# Fitting a minibinder to bacteriohemerythrin

How does a small, stiff protein hold on to a surface made largely of flexible side chains? This site on bacteriohemerythrin from Clostridium is rich in methionines and lysines, spread over helices and an N-terminal loop. A binder has to cover the oily parts while leaving charges and backbone polar groups with either a partner or access to water.

The target sequence: MSLLIWNKMYMVGITEFDEQHKKLIVLINKLYDAMKEGDGKKVLKDILNELIEYAKYHFKSEEKYFVEFNYPEKAEHVEGHNYFRKSVSDLKNRSDEGKPVFTMELMTFLKQWLVIHSMDSDKKYGKFLNEKGVY

The starting design, a helical minibinder of 64 residues: SNPRRMSPIDLLDFTLEVGIPIVRALDNGASRAEVIAALRKERDASDNLDAREQLQRFIDGLSQ

Modelled complex:
């Protein structure tokens, strides 16, 4: 049983971004499933690496559209992207230095990101881009 | 709106509020049997149909 099941509630209405957002759900489920088995620490570094790569390609794609269509809330949205980049990078660096990184730190971060950013801020740009004819 | 059901966003919030403490406990060495017992108690105390269904999904997933 997966913690999160992709469905229409997560969709922002842009096909490219809806496909990319599925990766976040996959990563949250991967951490959850490992923690169920007591293996959360074993997957932590791999998940952090996948989140860094997700941010690299996904945020670049969104920000390209924000520039192309002159999205009015671009600056605020990019601040959220920078917060994500810094938060994940800090956890990764701590892990690489052999310092303690608790699986609950990452799980709490991902939960807050999903609920606060993905379910609110991303839907706002989806509405804007749909009004510009982008789907 | 049906008071025995949840909106999709409320169900997401509920799922996270139940699921994350479960895995925190299990990742820290808690017994699956103790977690299942607590979930059954919560399920039986709820009259919300979506909450009961979701709690049962958690129980079933831990019973594998």

All structures and changes in binding here are computed, not measured. Each step makes one or more substitutions in the best design so far and is judged against that design.

## The helical face and its edges

Step 1. What happens with L62K, in the binder's third helix?

Result: Predicted binding is much weaker. The binder's L62 rests against target K36, whereas the new lysine hardly reaches it. Binder L26 also loses K36, and binder D27 loses its packing and backbone hydrogen bond with target M35. Leucine suits the hydrocarbon stem of a lysine, while a second positive charge probably repels its tip.

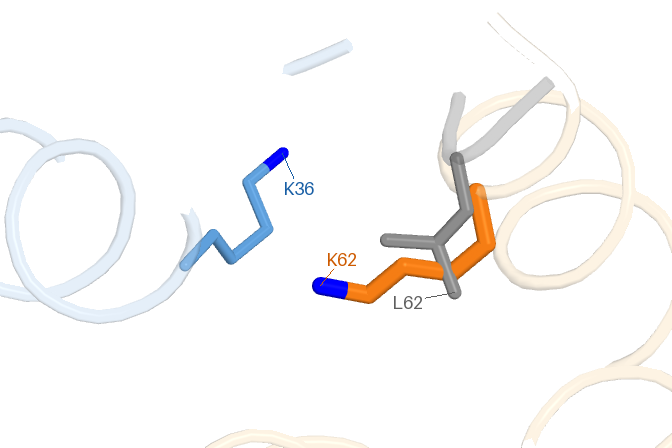
L62K beside target K36, with the old side chain in gray, the new one in orange and the target's residues in blue. Each close-up shows one of several predicted models, with close polar atoms joined by dashes; the text counts only contacts that most of the models share.

Step 2. How do P8V, D27L and F58Y fare together?

Result: The calculation strongly disfavors them. In the starting design, binder P8 touches target M9, binder F58 covers target M1 and L3, and binder D27 hydrogen bonds to target M35, G40 and T103. The variant cannot be placed reliably, so its contacts are unknown. Leucine cannot make aspartate's side-chain hydrogen bonds, but any of the substitutions could be responsible.

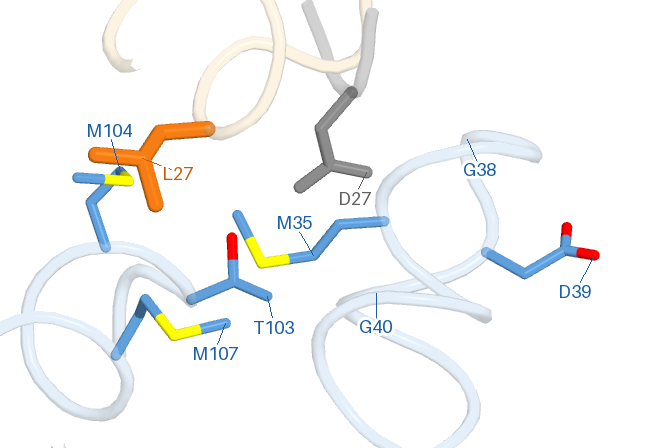
D27L overlaid on the earlier design's pose, near target M35, G40, T103 and M104.

Step 3. What about D27L combined with G19Q and R57P?

Result: This set is expected to hurt a great deal. Binder G19 originally lies just within reach of target L3 and Y32, and binder R57 meets target M1 and the backbone of S2. No dependable pose emerges for the variant. Glutamine could crowd the interface and proline could disrupt the third helix, so again D27L cannot be blamed alone.

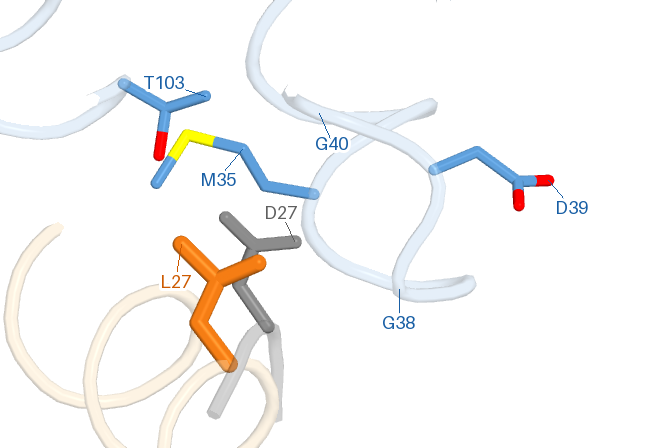
D27L superimposed on the earlier design's pose, with target M35, G38, D39, G40 and T103.

Step 4. What does V23L do in the first helix?

Result: The variant is predicted to bind more tightly and becomes the best design so far. Leucine keeps valine's contacts with target Y32, M35 and K36 and extends to M104 and M107. The backbone of binder G19 gains a hydrogen bond to target Y32, although binder I20 loses target M104 and binder D27 loses target M35. Broader coverage of the pliable methionines may outweigh those losses.

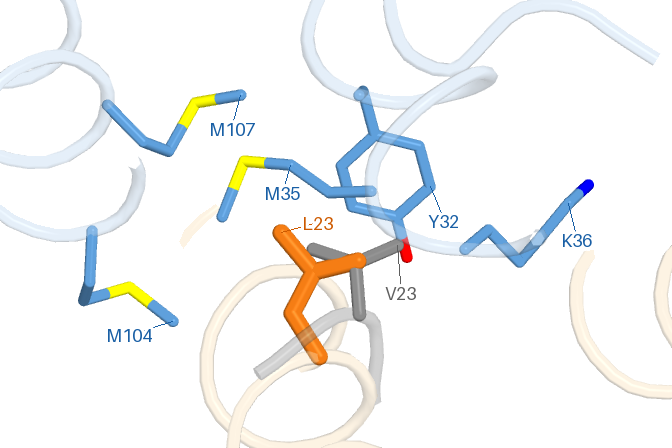
V23L among target Y32, M35, K36, M104 and M107.

## The target's N-terminal loop and the surrounding rim

Step 5. With L23 now in the binder, what is the effect of F58L?

Result: It comes out far behind in the prediction. The phenylalanine on the third helix lies against target M1 and L3, while leucine only grazes L3 and Y32. The hydrogen bond from binder G19 disappears too. New contacts from binder L12 to target V115 and binder G61 to target K36 apparently cannot make up for a looser fit against the loop.

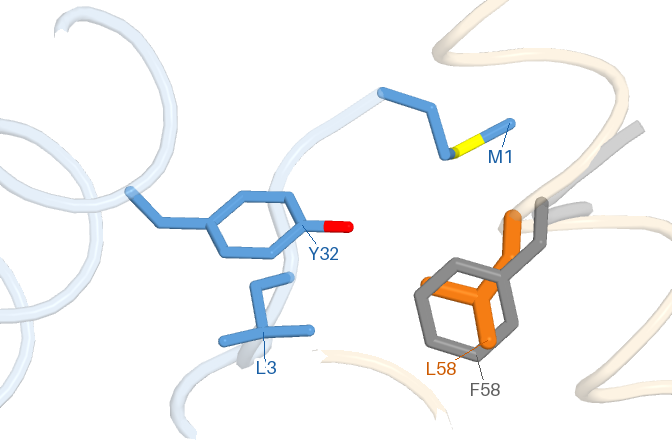
F58L with target M1, L3 and Y32.

Step 6. How does the design respond to R4K, E17D and A25M?

Result: Binding is predicted to be far weaker. None of the original residues, one in a loop and two in the first helix, has a steady target contact. Afterward only binder D17 does, through a salt bridge to target K111. The contacts do not explain the decline.

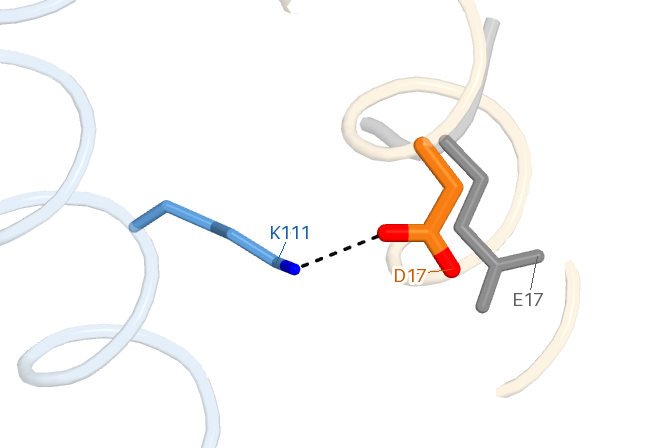
E17D and target K111.

Step 7. Does T15L, in the first helix, change anything?

Result: It is heavily disfavored by the calculation. Threonine sits against target L3, but the larger leucine makes only glancing contact with target L3 and L4. The spot seems to suit threonine's compact shape, a reminder that a more hydrophobic side chain need not pack better.

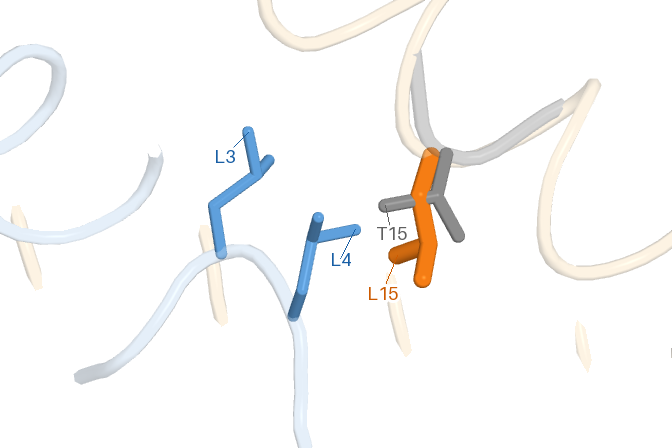
T15L next to target L3 and L4.

Step 8. What comes of A30K, in a binder loop?

Result: Predicted binding is essentially unchanged, and the substitution is not kept. Neither alanine nor lysine holds a contact with the target, so the added charge probably stays in water. Binder I20 regains target M104 with no evident benefit.

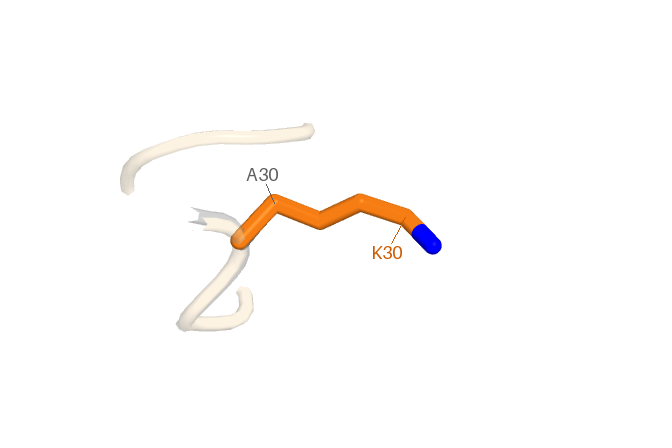
A30K, with no target residue close enough to draw.

Step 9. Where do L26V, F58W and L62E leave the design?

Result: They put it far behind in the prediction. Binder W58 retains the contacts with target M1 and L3. Around target K36, binder E62 replaces packing with a salt bridge, and the shorter V26 nearly loses touch. Binder L12 and I20 pick up target V115 and M104, respectively. Uncovering the lysine's stem may cost more than the charge pair returns, though the bulkier tryptophan could also contribute.

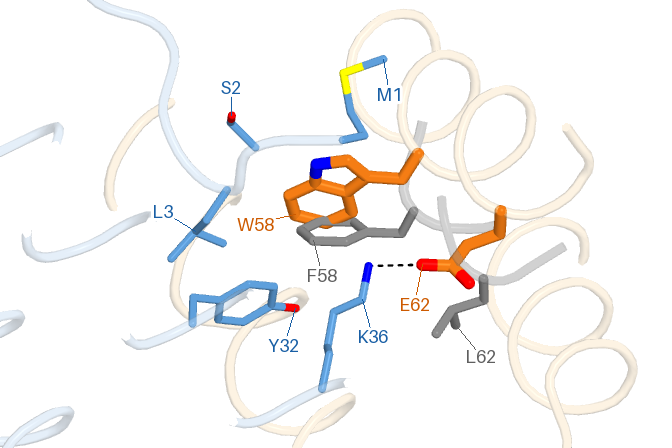
F58W and L62E with target M1, S2, L3, Y32 and K36.

Step 10. How does R57T play out on the third helix?

Result: The variant is predicted to bind more weakly. Arginine lies along target M1 and I5 and hydrogen bonds to the backbone of target S2. Threonine keeps only M1, and the neighboring binder F58 loses its own M1 contact. The short, branched side chain may lack reach, and it is generally less comfortable in a helix.

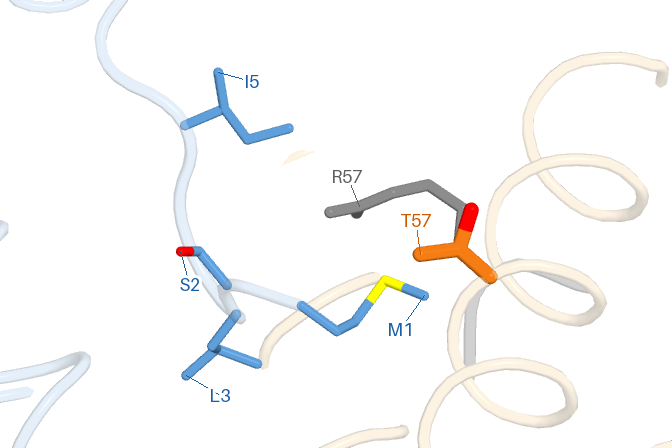
R57T beside target M1, S2, L3 and I5.

Step 11. What if T15I, R32K and F58W arrive together?

Result: Predicted binding falls sharply. Beforehand, binder T15 and F58 share target L3, and binder R32, on the second helix, forms a salt bridge with target E37. The variant's position on the target is too uncertain to say which contacts survive. Each substitution preserves something (branching, charge or aromaticity), yet the combination is poorly tolerated.

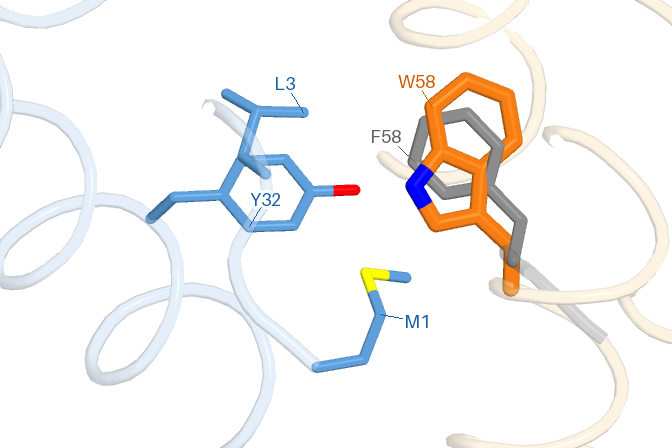
F58W laid onto the earlier design's pose, with target M1, L3 and Y32.

## Across the central patch

Step 12. What follows from D13T, L23A and F58I?

Result: The combination is favored by the calculation and becomes the best design so far. Binder T13, like the aspartate before it, only brushes target V115. Binder A23 keeps target Y32 and M35 but gives up K36, M104 and M107, while binder I58 keeps target L3 and releases M1.

Elsewhere, binder G19 loses its hydrogen bond, but binder L12, L16 and I20 gain target Y10, L4 and M104, respectively. Smaller side chains may let the first helix settle differently, so that neighbors take over the coverage L23 supplied. No single substitution can be credited.

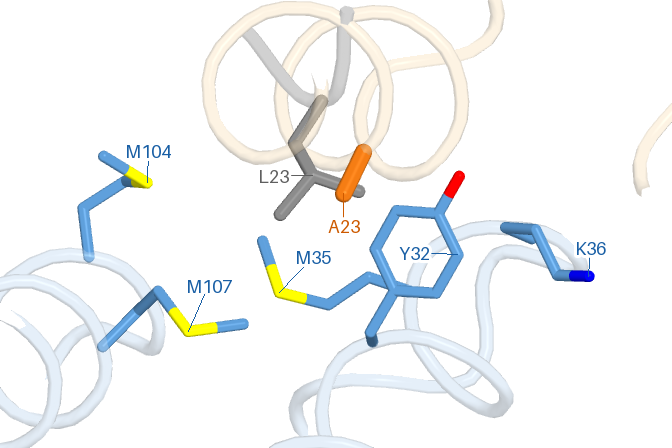
L23A among target Y32, M35, K36, M104 and M107.

Step 13. On this new background, what do P8Q, L16H and R32L do?

Result: They are expected to hurt badly. Before the change, binder P8 contacts target M9, binder L16 contacts target L4 and K111, and binder R32 engages target E37 and the backbone of K36. The prediction finds no trustworthy arrangement afterward. Putting polar groups at two packing sites while removing a salt bridge offers several plausible causes.

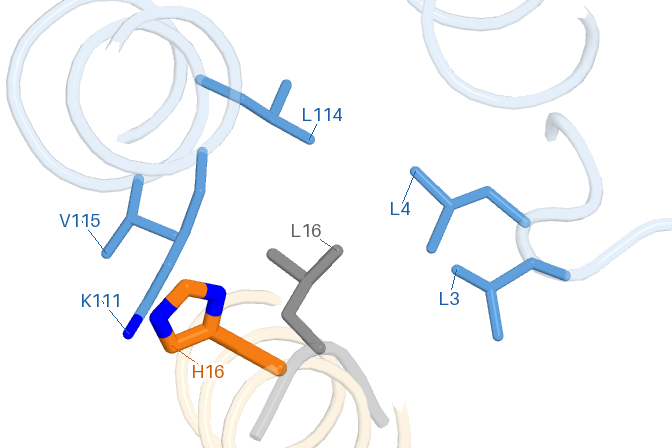
L16H overlaid on the earlier design's pose, near target L3, L4, K111, L114 and V115.

## The binder's third helix

Step 14. Does Q54E make a difference?

Result: The prediction is about level, so the binder keeps Q54. Glutamine and glutamate both skim target L3. Binder R57 gains a hydrogen bond to that residue's backbone, but the new charge seems to matter little at this fringe.

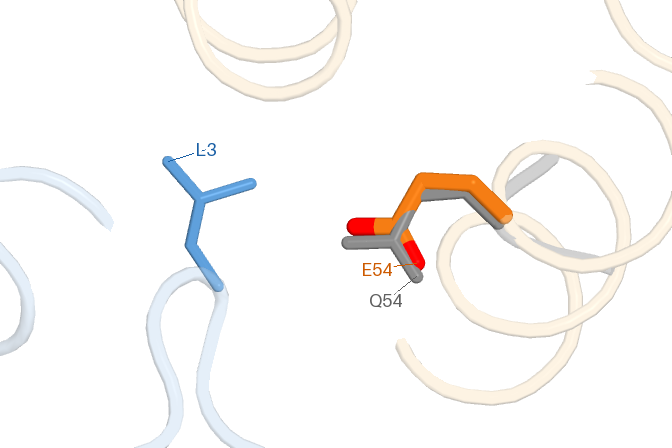
Q54E near target L3.

Step 15. And what about R57K?

Result: Predicted binding stays about the same, and arginine is retained. Lysine has no steady contact where arginine meets target I5 and the backbone of S2, and binder D60 loses target M1. Those contacts therefore look dispensable in this design. The earlier cost of threonine may instead reflect its shape, its lack of charge or the different neighbor at binder position 58.

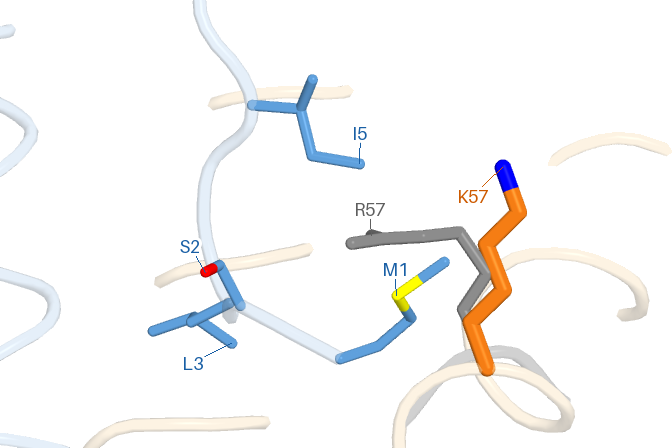
R57K with target M1, S2, L3 and I5.

## The binder's first helix

Step 16. What is the effect of I20A?

Result: Predicted binding is weaker. Isoleucine spans target M104, M107 and K111, whereas alanine scarcely reaches the two methionines. Binder D60 also loses target M1. A lone methyl group probably leaves this hydrophobic patch underfilled.

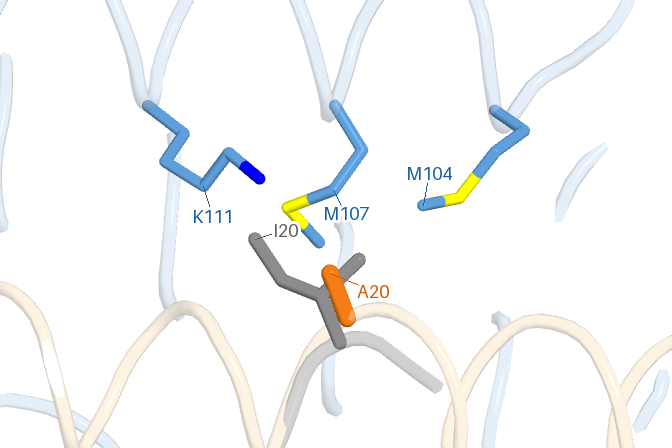
I20A facing target M104, M107 and K111.

Step 17. How do L12I, T13F and E17V fare as a group?

Result: The calculation shows no clear preference, and they are not carried forward. Binder I12 keeps target M9, Y10 and M119 but loses L114 and V115, while binder F13 now leans on V115. Binder V17 lacks glutamate's faint contact with target K111, and binder D27 and D60 lose their links to target D39 and M1, respectively. The new ring may compensate for some of these losses.

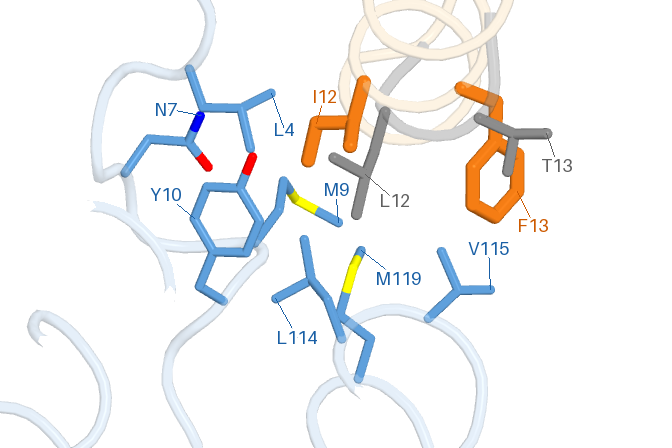
L12I and T13F near target M9, Y10, L114, V115 and M119.

## The whole interface

The best design overall comes from step 12. It differs from the start by D13T, V23A and F58I, and its predicted binding is far stronger, with a confidently modelled interface.

Its sequence: SNPRRMSPIDLLTFTLEVGIPIARALDNGASRAEVIAALRKERDASDNLDAREQLQRIIDGLSQ

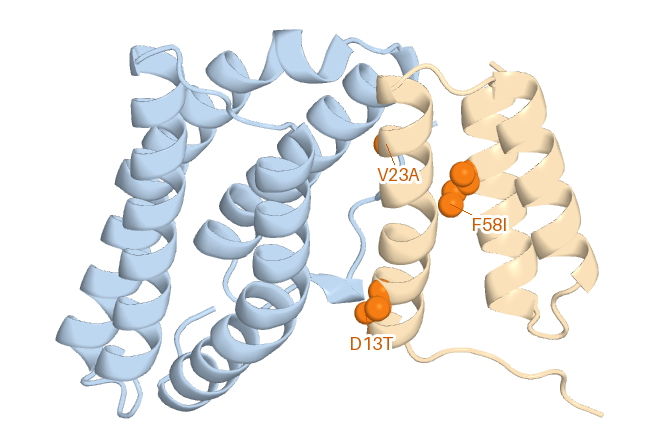
The whole final complex, with the target in pale blue, the binder in pale orange and the side chains that differ from the start as orange spheres.

The predictions favor a hydrophobic stripe along the binder's first helix. Binder L12 covers target M9, Y10, L114, V115 and M119, with binder P8 and I9 alongside, and binder L16 meets target L4 and K111. Position 20 does better with isoleucine's bulk against target M104 and M107 than with alanine, while position 15 prefers compact threonine to leucine against target L3.

Binder positions 23 and 58 are best considered together. Leucine improves on valine at 23 when 58 is phenylalanine, yet the top design pairs alanine with isoleucine, along with T13. An aromatic ring at 58 is thus not required, although leucine there fares poorly as a single substitution.

At the edge, the favored design has binder L26 and L62 against target K36, binder R32 paired with target E37, and binder D27 hydrogen bonding to target T103 and nearby backbone. The evidence for D27 and R32 is less direct, since they change only in groups. Binder position 57 accepts either long, positively charged side chain.

The predictions argue against lysine at binder position 62, threonine at 57, and counting on a new salt bridge to carry a set of substitutions. They favor nonpolar side chains shaped to fit the target's methionines, leucines and lysine stems, with polar partners kept at the rim.